User: A methionine ringed by nanobody side chains marks this site on ClpS, the bacterial Clp protease adapter.

The target is MPAPHTDTTRQQDRLEQHTPPPKQYGVFLINDDYTPMDFVVGILQDIFRLPEERAVAVMLQVHHEGKGLCGIYQKDIAETKSHQVHSRAKQAGHPLLSTVEEV

The starting nanobody is EVQLVESGGGVVQPGGSLRLSCAASGFTSSILFMSWVRQAPGKGPEWVSSIWLKKGEAMYADSVKGRFTISRDNSKNTLYLQMNSLRPEDTALYYCAKDFRRGAGFPRSSQGTLVTVSS

The predicted pose of the binder on its target:
Amino acid sequence: MPAPHTDTTRQQDRLEQHTPPPKQYGVFLINDDYTPMDFVVGILQDIFRLPEERAVAVMLQVHHEGKGLCGIYQKDIAETKSHQVHSRAKQAGHPLLSTVEEV
Amino acid sequence: EVQLVESGGGVVQPGGSLRLSCAASGFTSSILFMSWVRQAPGKGPEWVSSIWLKKGEAMYADSVKGRFTISRDNSKNTLYLQMNSLRPEDTALYYCAKDFRRGAGFPRSSQGTLVTVSS
């Protein structure tokens, strides 16, 4: 009665299939009438690492639709980035708001 | 140093039209947006319109949507504001602005051009 060497591989496959993926959260910026457009683009480039054209497109979405998606992250990262937005905006004297929403 | 010169203002009756121009000199390619801002007597500056210089996409304040059109001449450093269906509430000093400094808003660096809409 041999112990098969390959049982470990099947158990890892079963564990991988039963492990749910981590929950993901979107970080959004919310439109206001006071925050300058170039400040919003700077936030998107610096905190969310978007290239210029993507950053401008998201800023335009915020203006036209009321909010815009900056990126999708696991919860702790999303909350950290939202905090960074609020801290930078407060330091600059702007009312820019970000939200974190499960996606 | 970028210098901005506005022109095209004047006195017009309600329902009339004007086209404002903003000639820029000393311009660098690092500027993302150009904007029109207006300031009515006794009020603070009010954002009117902006254009993303690279792609030409325009944005408008709700108070001017459908009546005003921002544009630029691709061969010149000139920004335009076509103003149609003018109202007495549009009476203001109009100026163009760049926002080259983060967090600076729309500071006035030029004299502007006066638009008066009156019967």

Model: That is target M37, with each chain numbered sequentially, not by an antibody scheme. Every structure and outcome here is predicted, and none is measured.

User: Binder L32, in CDR1, rests against target V41 and E52. What does L32N do?

Model: The mutant ranks worse, with no reliable placement on the target. A polar amide probably suits the valine less well than leucine does.

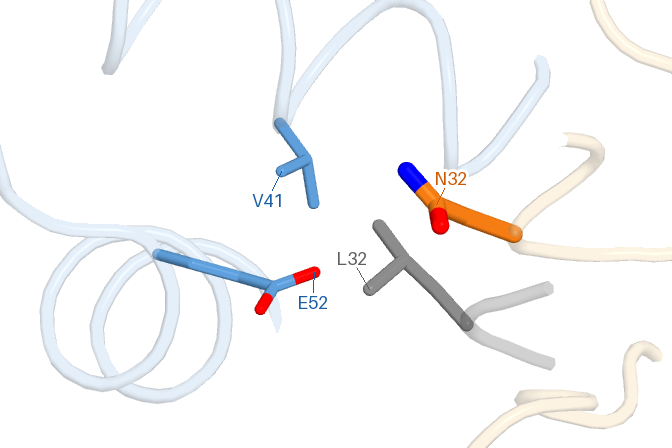
L32N beside target V41 and E52, with the old side chain gray, the new one orange and target residues blue. In every panel, a dashed line is a polar contact in that particular model; a bond that most other predictions lack is treated as absent in the text.

User: Binder W52, in CDR2, lies against target E53, V56 and L60. What about W52Y?

Model: It outperforms the start in silico and becomes the parent sequence. Tyrosine keeps target V56 and hydrogen-bonds to E52, suggesting that a hydroxyl-bearing ring suits this boundary between nonpolar and acidic surface.

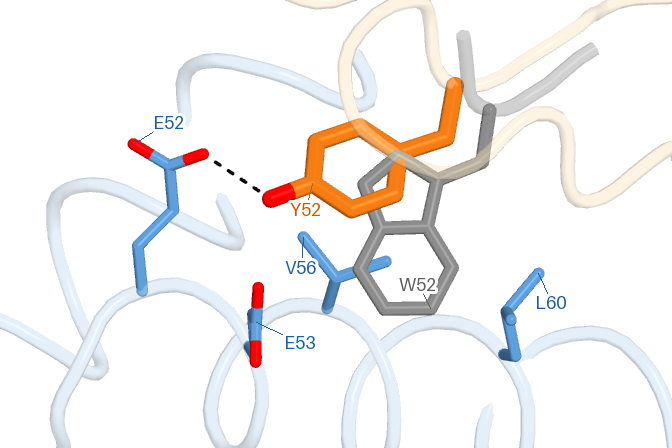
W52Y with target E52, E53, V56 and L60.

User: Binder G105 has no consistent target contact. And G105P?

Model: The ranking is about level, so glycine stays. Proline finds no lasting contact either, which may explain the indifference.

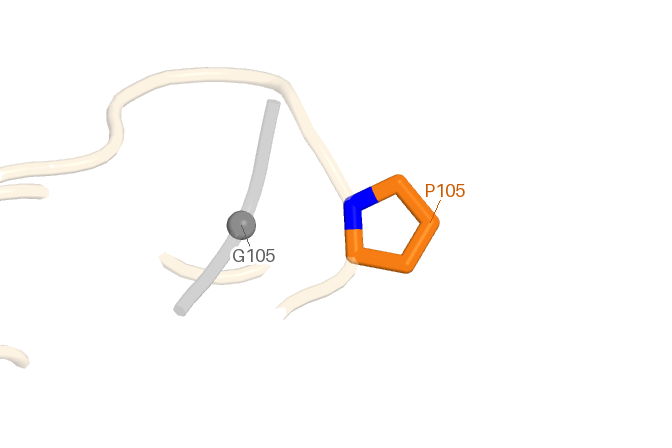
G105P, with the old binder overlaid on the new pose and no target residue nearby.

User: Binder F33 sits among target M37, D38, V41, V56 and M59. How does F33W fare?

Model: It ranks far worse and has no dependable pose. The larger indole may not fit this mostly hydrophobic hollow.

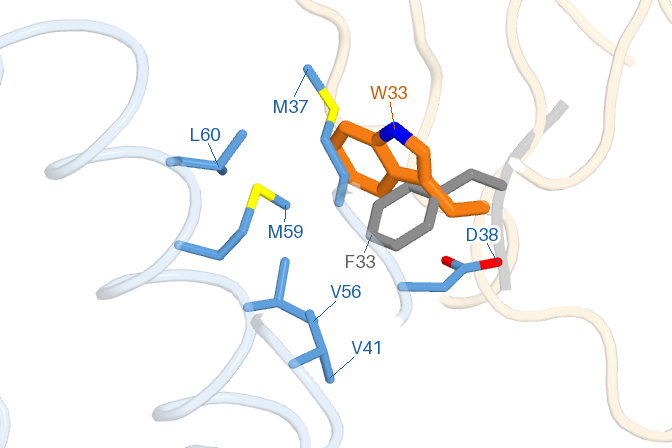
F33W among target M37, D38, V41, V56, M59 and L60.

User: And the smaller F33L, in the same surroundings?

Model: This substitution is computed to be strongly unfavorable, again without a trustworthy pose. Hydrophobicity alone seems insufficient; the hollow apparently favors phenylalanine's size and flat shape.

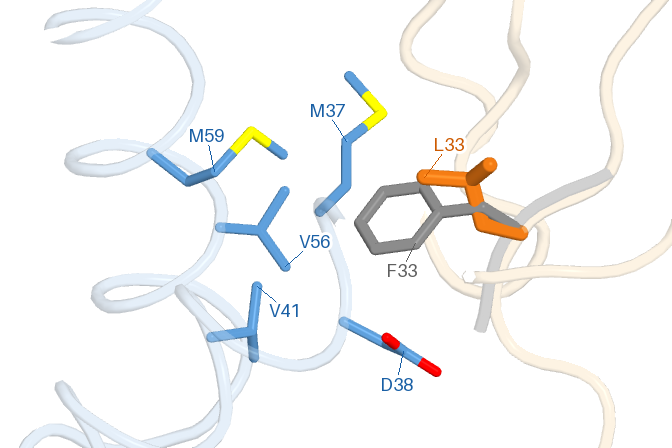
F33L overlaid on the earlier pose, with target M37, D38, V41, V56 and M59.

User: Binder D99, in CDR3, lies near the likewise negative target D38. What happens with D99H?

Model: It underperforms in silico. Histidine only grazes D38, and binder R101 loses target P36. Whatever aspartate offers this loop seems to outweigh the repulsion.

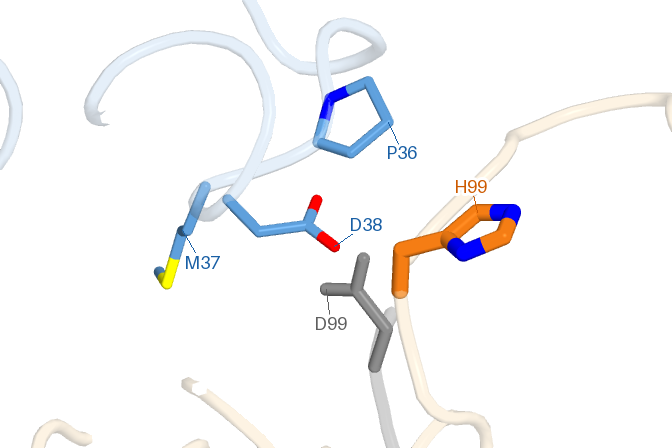
D99H with target P36, M37 and D38.

User: Binder R101 touches target P36, while R102 makes a salt bridge and backbone hydrogen bond with target D33 and hydrogen-bonds to H63. What about R101D with R102Y?

Model: The pair ranks far worse, with no credible pose. Trading positive charge for negative near an acidic loop could be responsible, but the substitutions cannot be separated here.

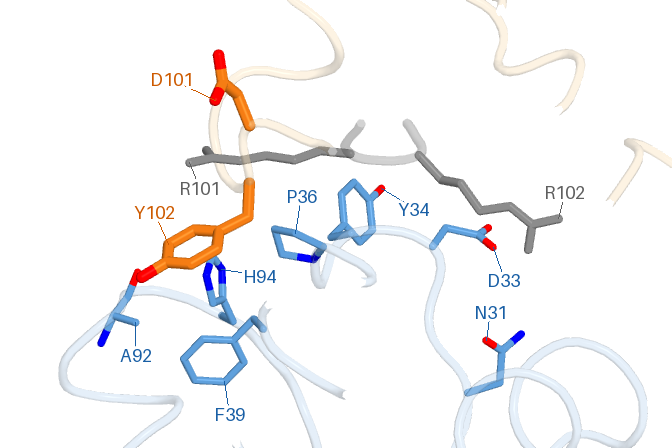
R101D and R102Y overlaid on the earlier pose, near target N31, D33, Y34 and P36.

User: Binder K55 forms a salt bridge with target E53. What does K55G do?

Model: It ranks better and joins the parent sequence. Glycine makes no persistent contact, but binder E57 now meets target L60, and binder M59 reaches target M59 and H63. Added flexibility may let CDR2 settle against the helix.

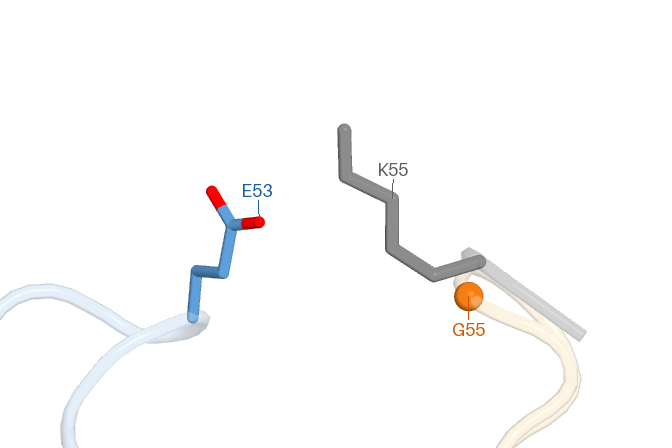
K55G beside target E53.

User: Binder M59 now touches target M37, M59, L60 and H63, while binder R101 brushes target D33, Y34 and P36. And M59V with R101L?

Model: Together they underperform badly in silico. Valine retains only target M37 and H63, and leucine has no stable partner. Lost reach at either position could be the cause.

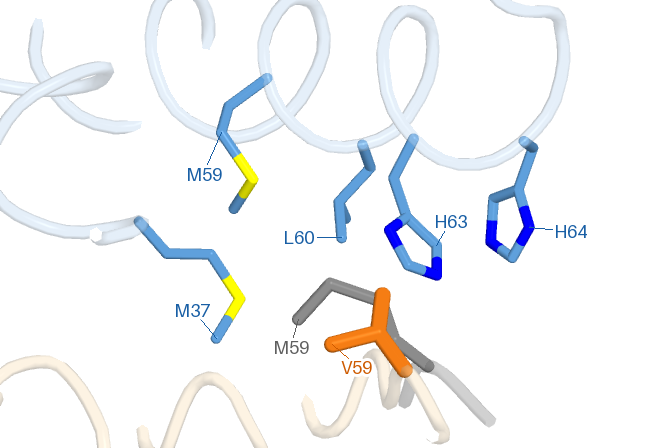
Binder M59V with target M37, M59, L60, H63 and H64.

User: Binder Y52 hydrogen-bonds to target E52 and leans on V56. How about Y52G?

Model: It ranks far worse and cannot be placed with confidence. Removing both ring and hydroxyl probably costs CDR2 an anchor.

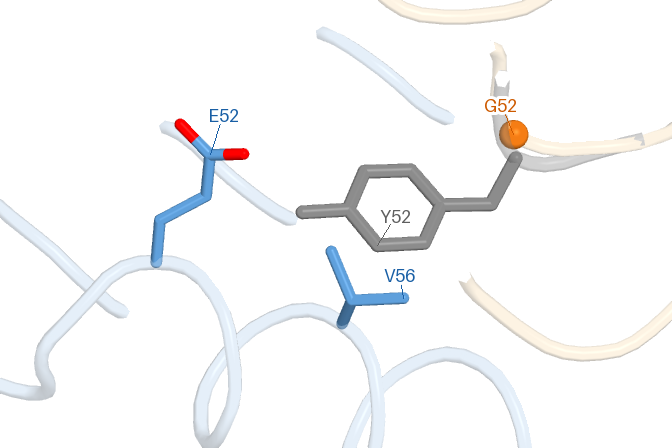
Y52G overlaid on the earlier pose, with target E52 and V56.

User: Binder R101 still only skims target D33, Y34 and P36. What about R101M alone?

Model: That is computed to be highly unfavorable. Methionine just grazes target P36, and binder W47 loses target H63. Length alone seems unable to replace arginine's charged, hydrogen-bonding tip.

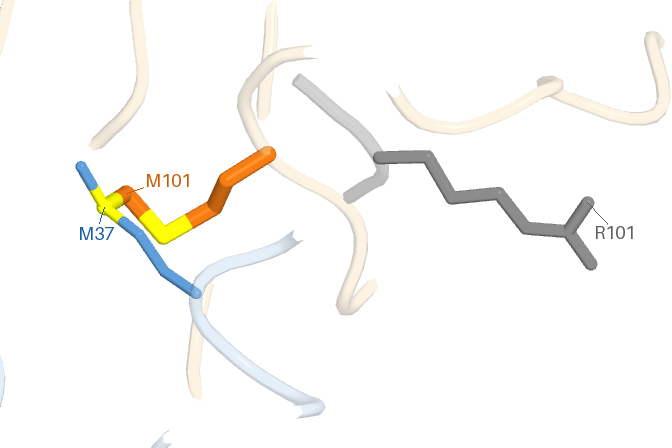
R101M near target M37, with the old binder overlaid on the new pose.

User: Binder F100 lightly touches target M37, and binder A104 grazes target Y34. What do F100V and A104G do together?

Model: They outperform the parent sequence in silico, and both carry forward. Their own contacts stay faint, but binder R101 gains a hydrogen bond to target N31. Smaller residues may let the loop reseat, though neither can be credited alone.

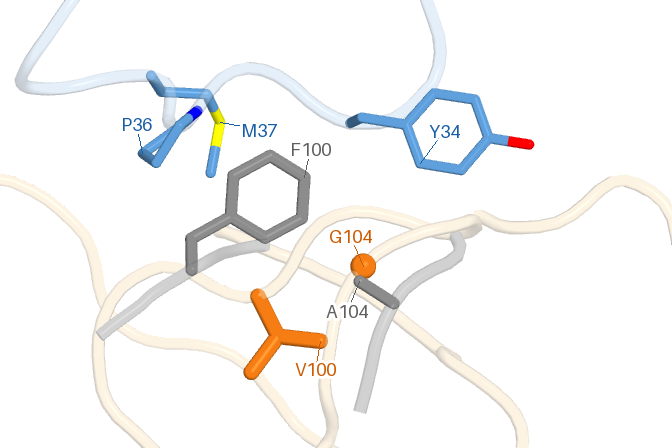
F100V and A104G with target Y34, P36 and M37.

User: Binder G103 shares a backbone hydrogen bond with target D33, and G104 brushes target D33 and Y34. And G103L with G104Y?

Model: The mutant ranks far worse. Neither new residue holds a contact, and binder D99 loses its hydrogen bonds to the backbone of target M37 and D38. Bulk probably distorts this closely approaching turn.

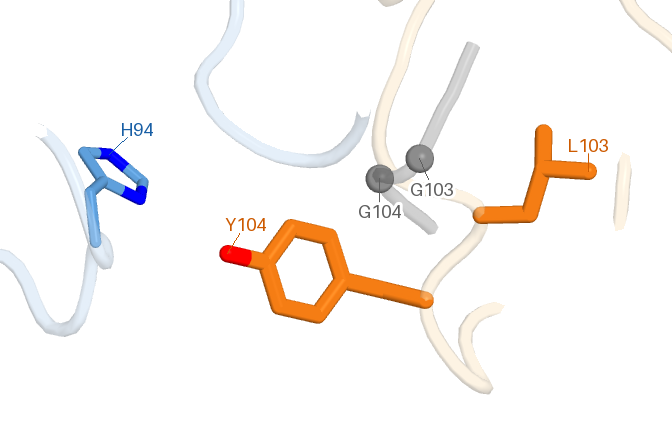
G103L and G104Y near target H94, with the old binder overlaid on the new pose.

User: With binder Y52 on target E52 and V56, and binder G104 skimming target D33 and Y34, what about the reversions Y52W and G104A?

Model: They underperform by a wide margin in silico. Tryptophan touches target E53 and V56 without the E52 hydrogen bond, while alanine keeps the light contacts. That fits the earlier preference for tyrosine, though alanine may contribute.

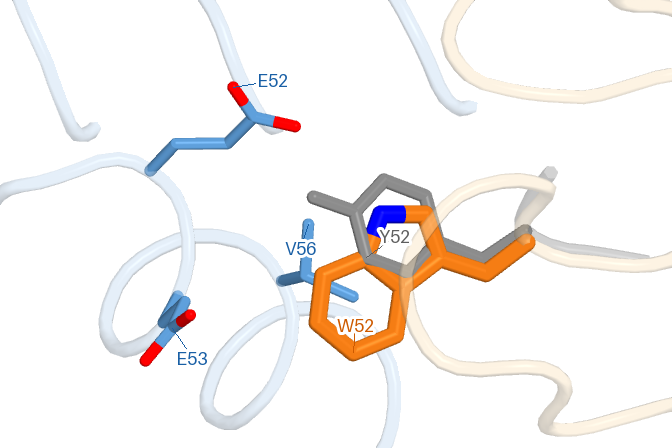
Y52W with target E52, E53 and V56.

User: Binder S50 sits against target M37. How does S50V fare?

Model: It ranks far worse. Valine still touches M37, so the contacts leave this result unexplained.

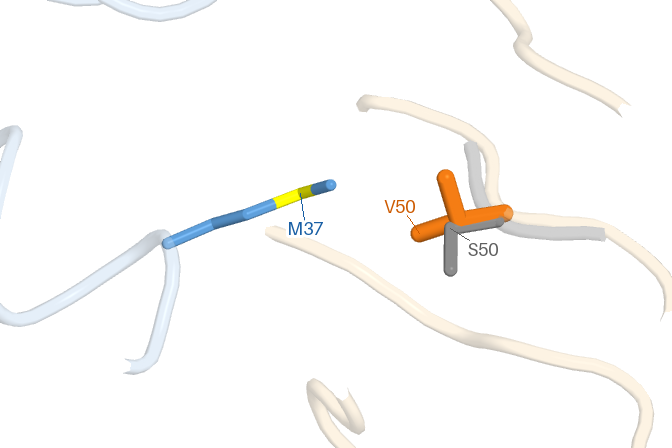
S50V beside target M37.

User: Binder E57 rests on target L60. And E57D?

Model: It is computed to be roughly neutral, and glutamate stays. Aspartate also reaches L60, so the extra length seems to matter little.

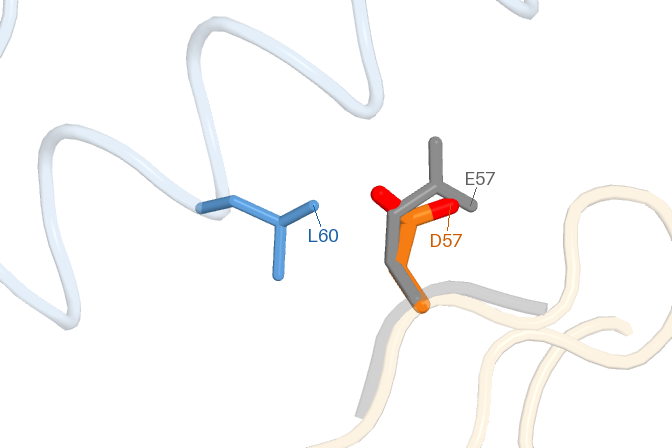
E57D beside target L60.

User: Binder R102 has a salt bridge to target D33. What does R102P do?

Model: It ranks better and enters the parent sequence. Proline lies against D33, and binder R101 shifts onto target T35 and P36. A stiffer backbone may position that arginine well enough to offset the lost salt bridge.

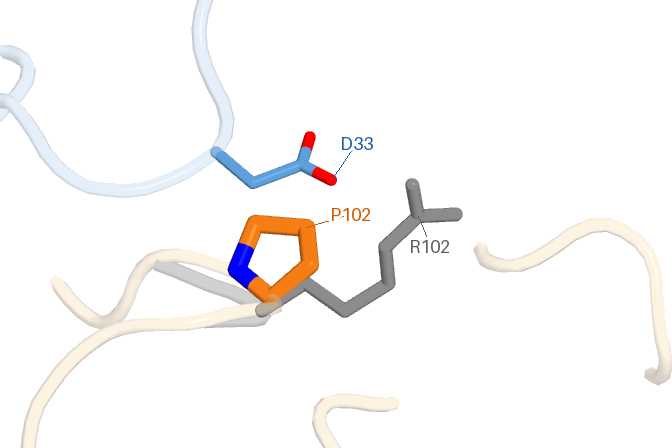
R102P beside target D33.

User: Binder D99 now touches target P36 and M37 and hydrogen-bonds to the backbone of M37 and D38. What about D99T?

Model: It is computed to be very unfavorable. Threonine hydrogen-bonds to target D38, but those backbone bonds vanish, as does binder G103's bond to target D33. Aspartate probably caps the exposed amides at the helix's start in a way threonine and histidine do not.

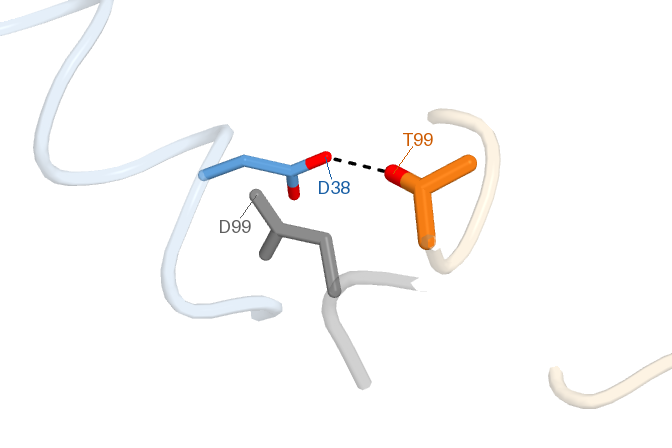
D99T near target D38, with the old binder overlaid on the new pose.

User: Binder R101 hydrogen-bonds to target N31 and the backbone of D32 and T35, lying along Y34, T35 and P36. And R101Q?

Model: The mutant ranks far worse. Glutamine merely brushes target D38, and binder D99 and G103 lose their bonds to the target backbone. Arginine's guanidinium appears to hold the whole loop in place.

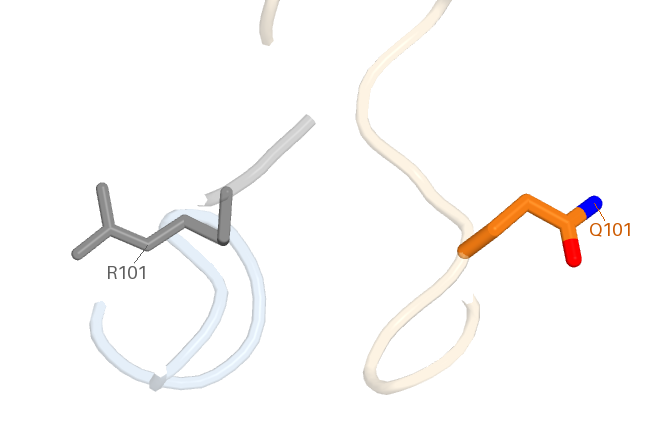
R101Q, with the old binder overlaid on the new pose and no target residue nearby.

User: Which design ranks best overall?

Model: The one carrying W52Y, K55G, F100V, R102P and A104G, which ranks far better than the start and has a confidently predicted interface.

Its sequence is EVQLVESGGGVVQPGGSLRLSCAASGFTSSILFMSWVRQAPGKGPEWVSSIYLKGGEAMYADSVKGRFTISRDNSKNTLYLQMNSLRPEDTALYYCAKDVRPGGGFPRSSQGTLVTVSS

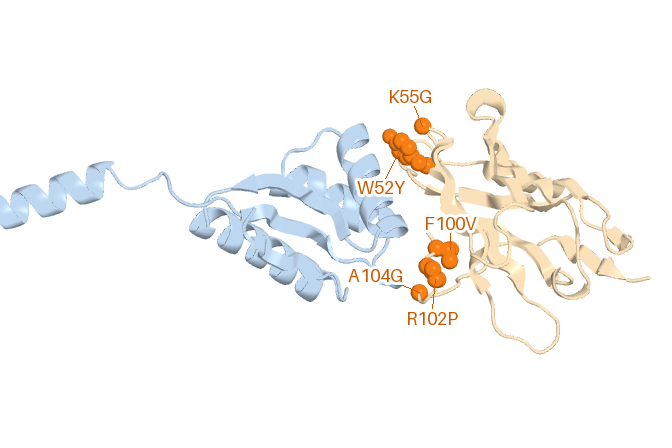
The final complex, with the target pale blue, the binder pale orange and side chains that differ from the start as orange spheres.

User: What does this target want from a binder?

Model: On the target's helices, the predictions favor binder F33 in the hydrophobic hollow beside target M37, a nonpolar L32 next to it, and Y52 offering a ring to target V56 and a hydroxyl to E52. They also favor serine at binder position 50, glycine at 55 and, less certainly, a long methionine at 59.

Along the target's acidic loop and the adjoining helix start, they favor hydrogen bonds to the backbone from binder D99, R101 and G103, supported by proline at 102 and the compact pairing of V100 and G104.

They argue against resizing binder F33, replacing D99 or R101, or adding bulk at 103 and 104 together. Charge pairing alone is a poor guide: the salt bridges from binder positions 55 and 102 are dispensable in these models, while D99 is preferred despite its acidic neighbor on the target.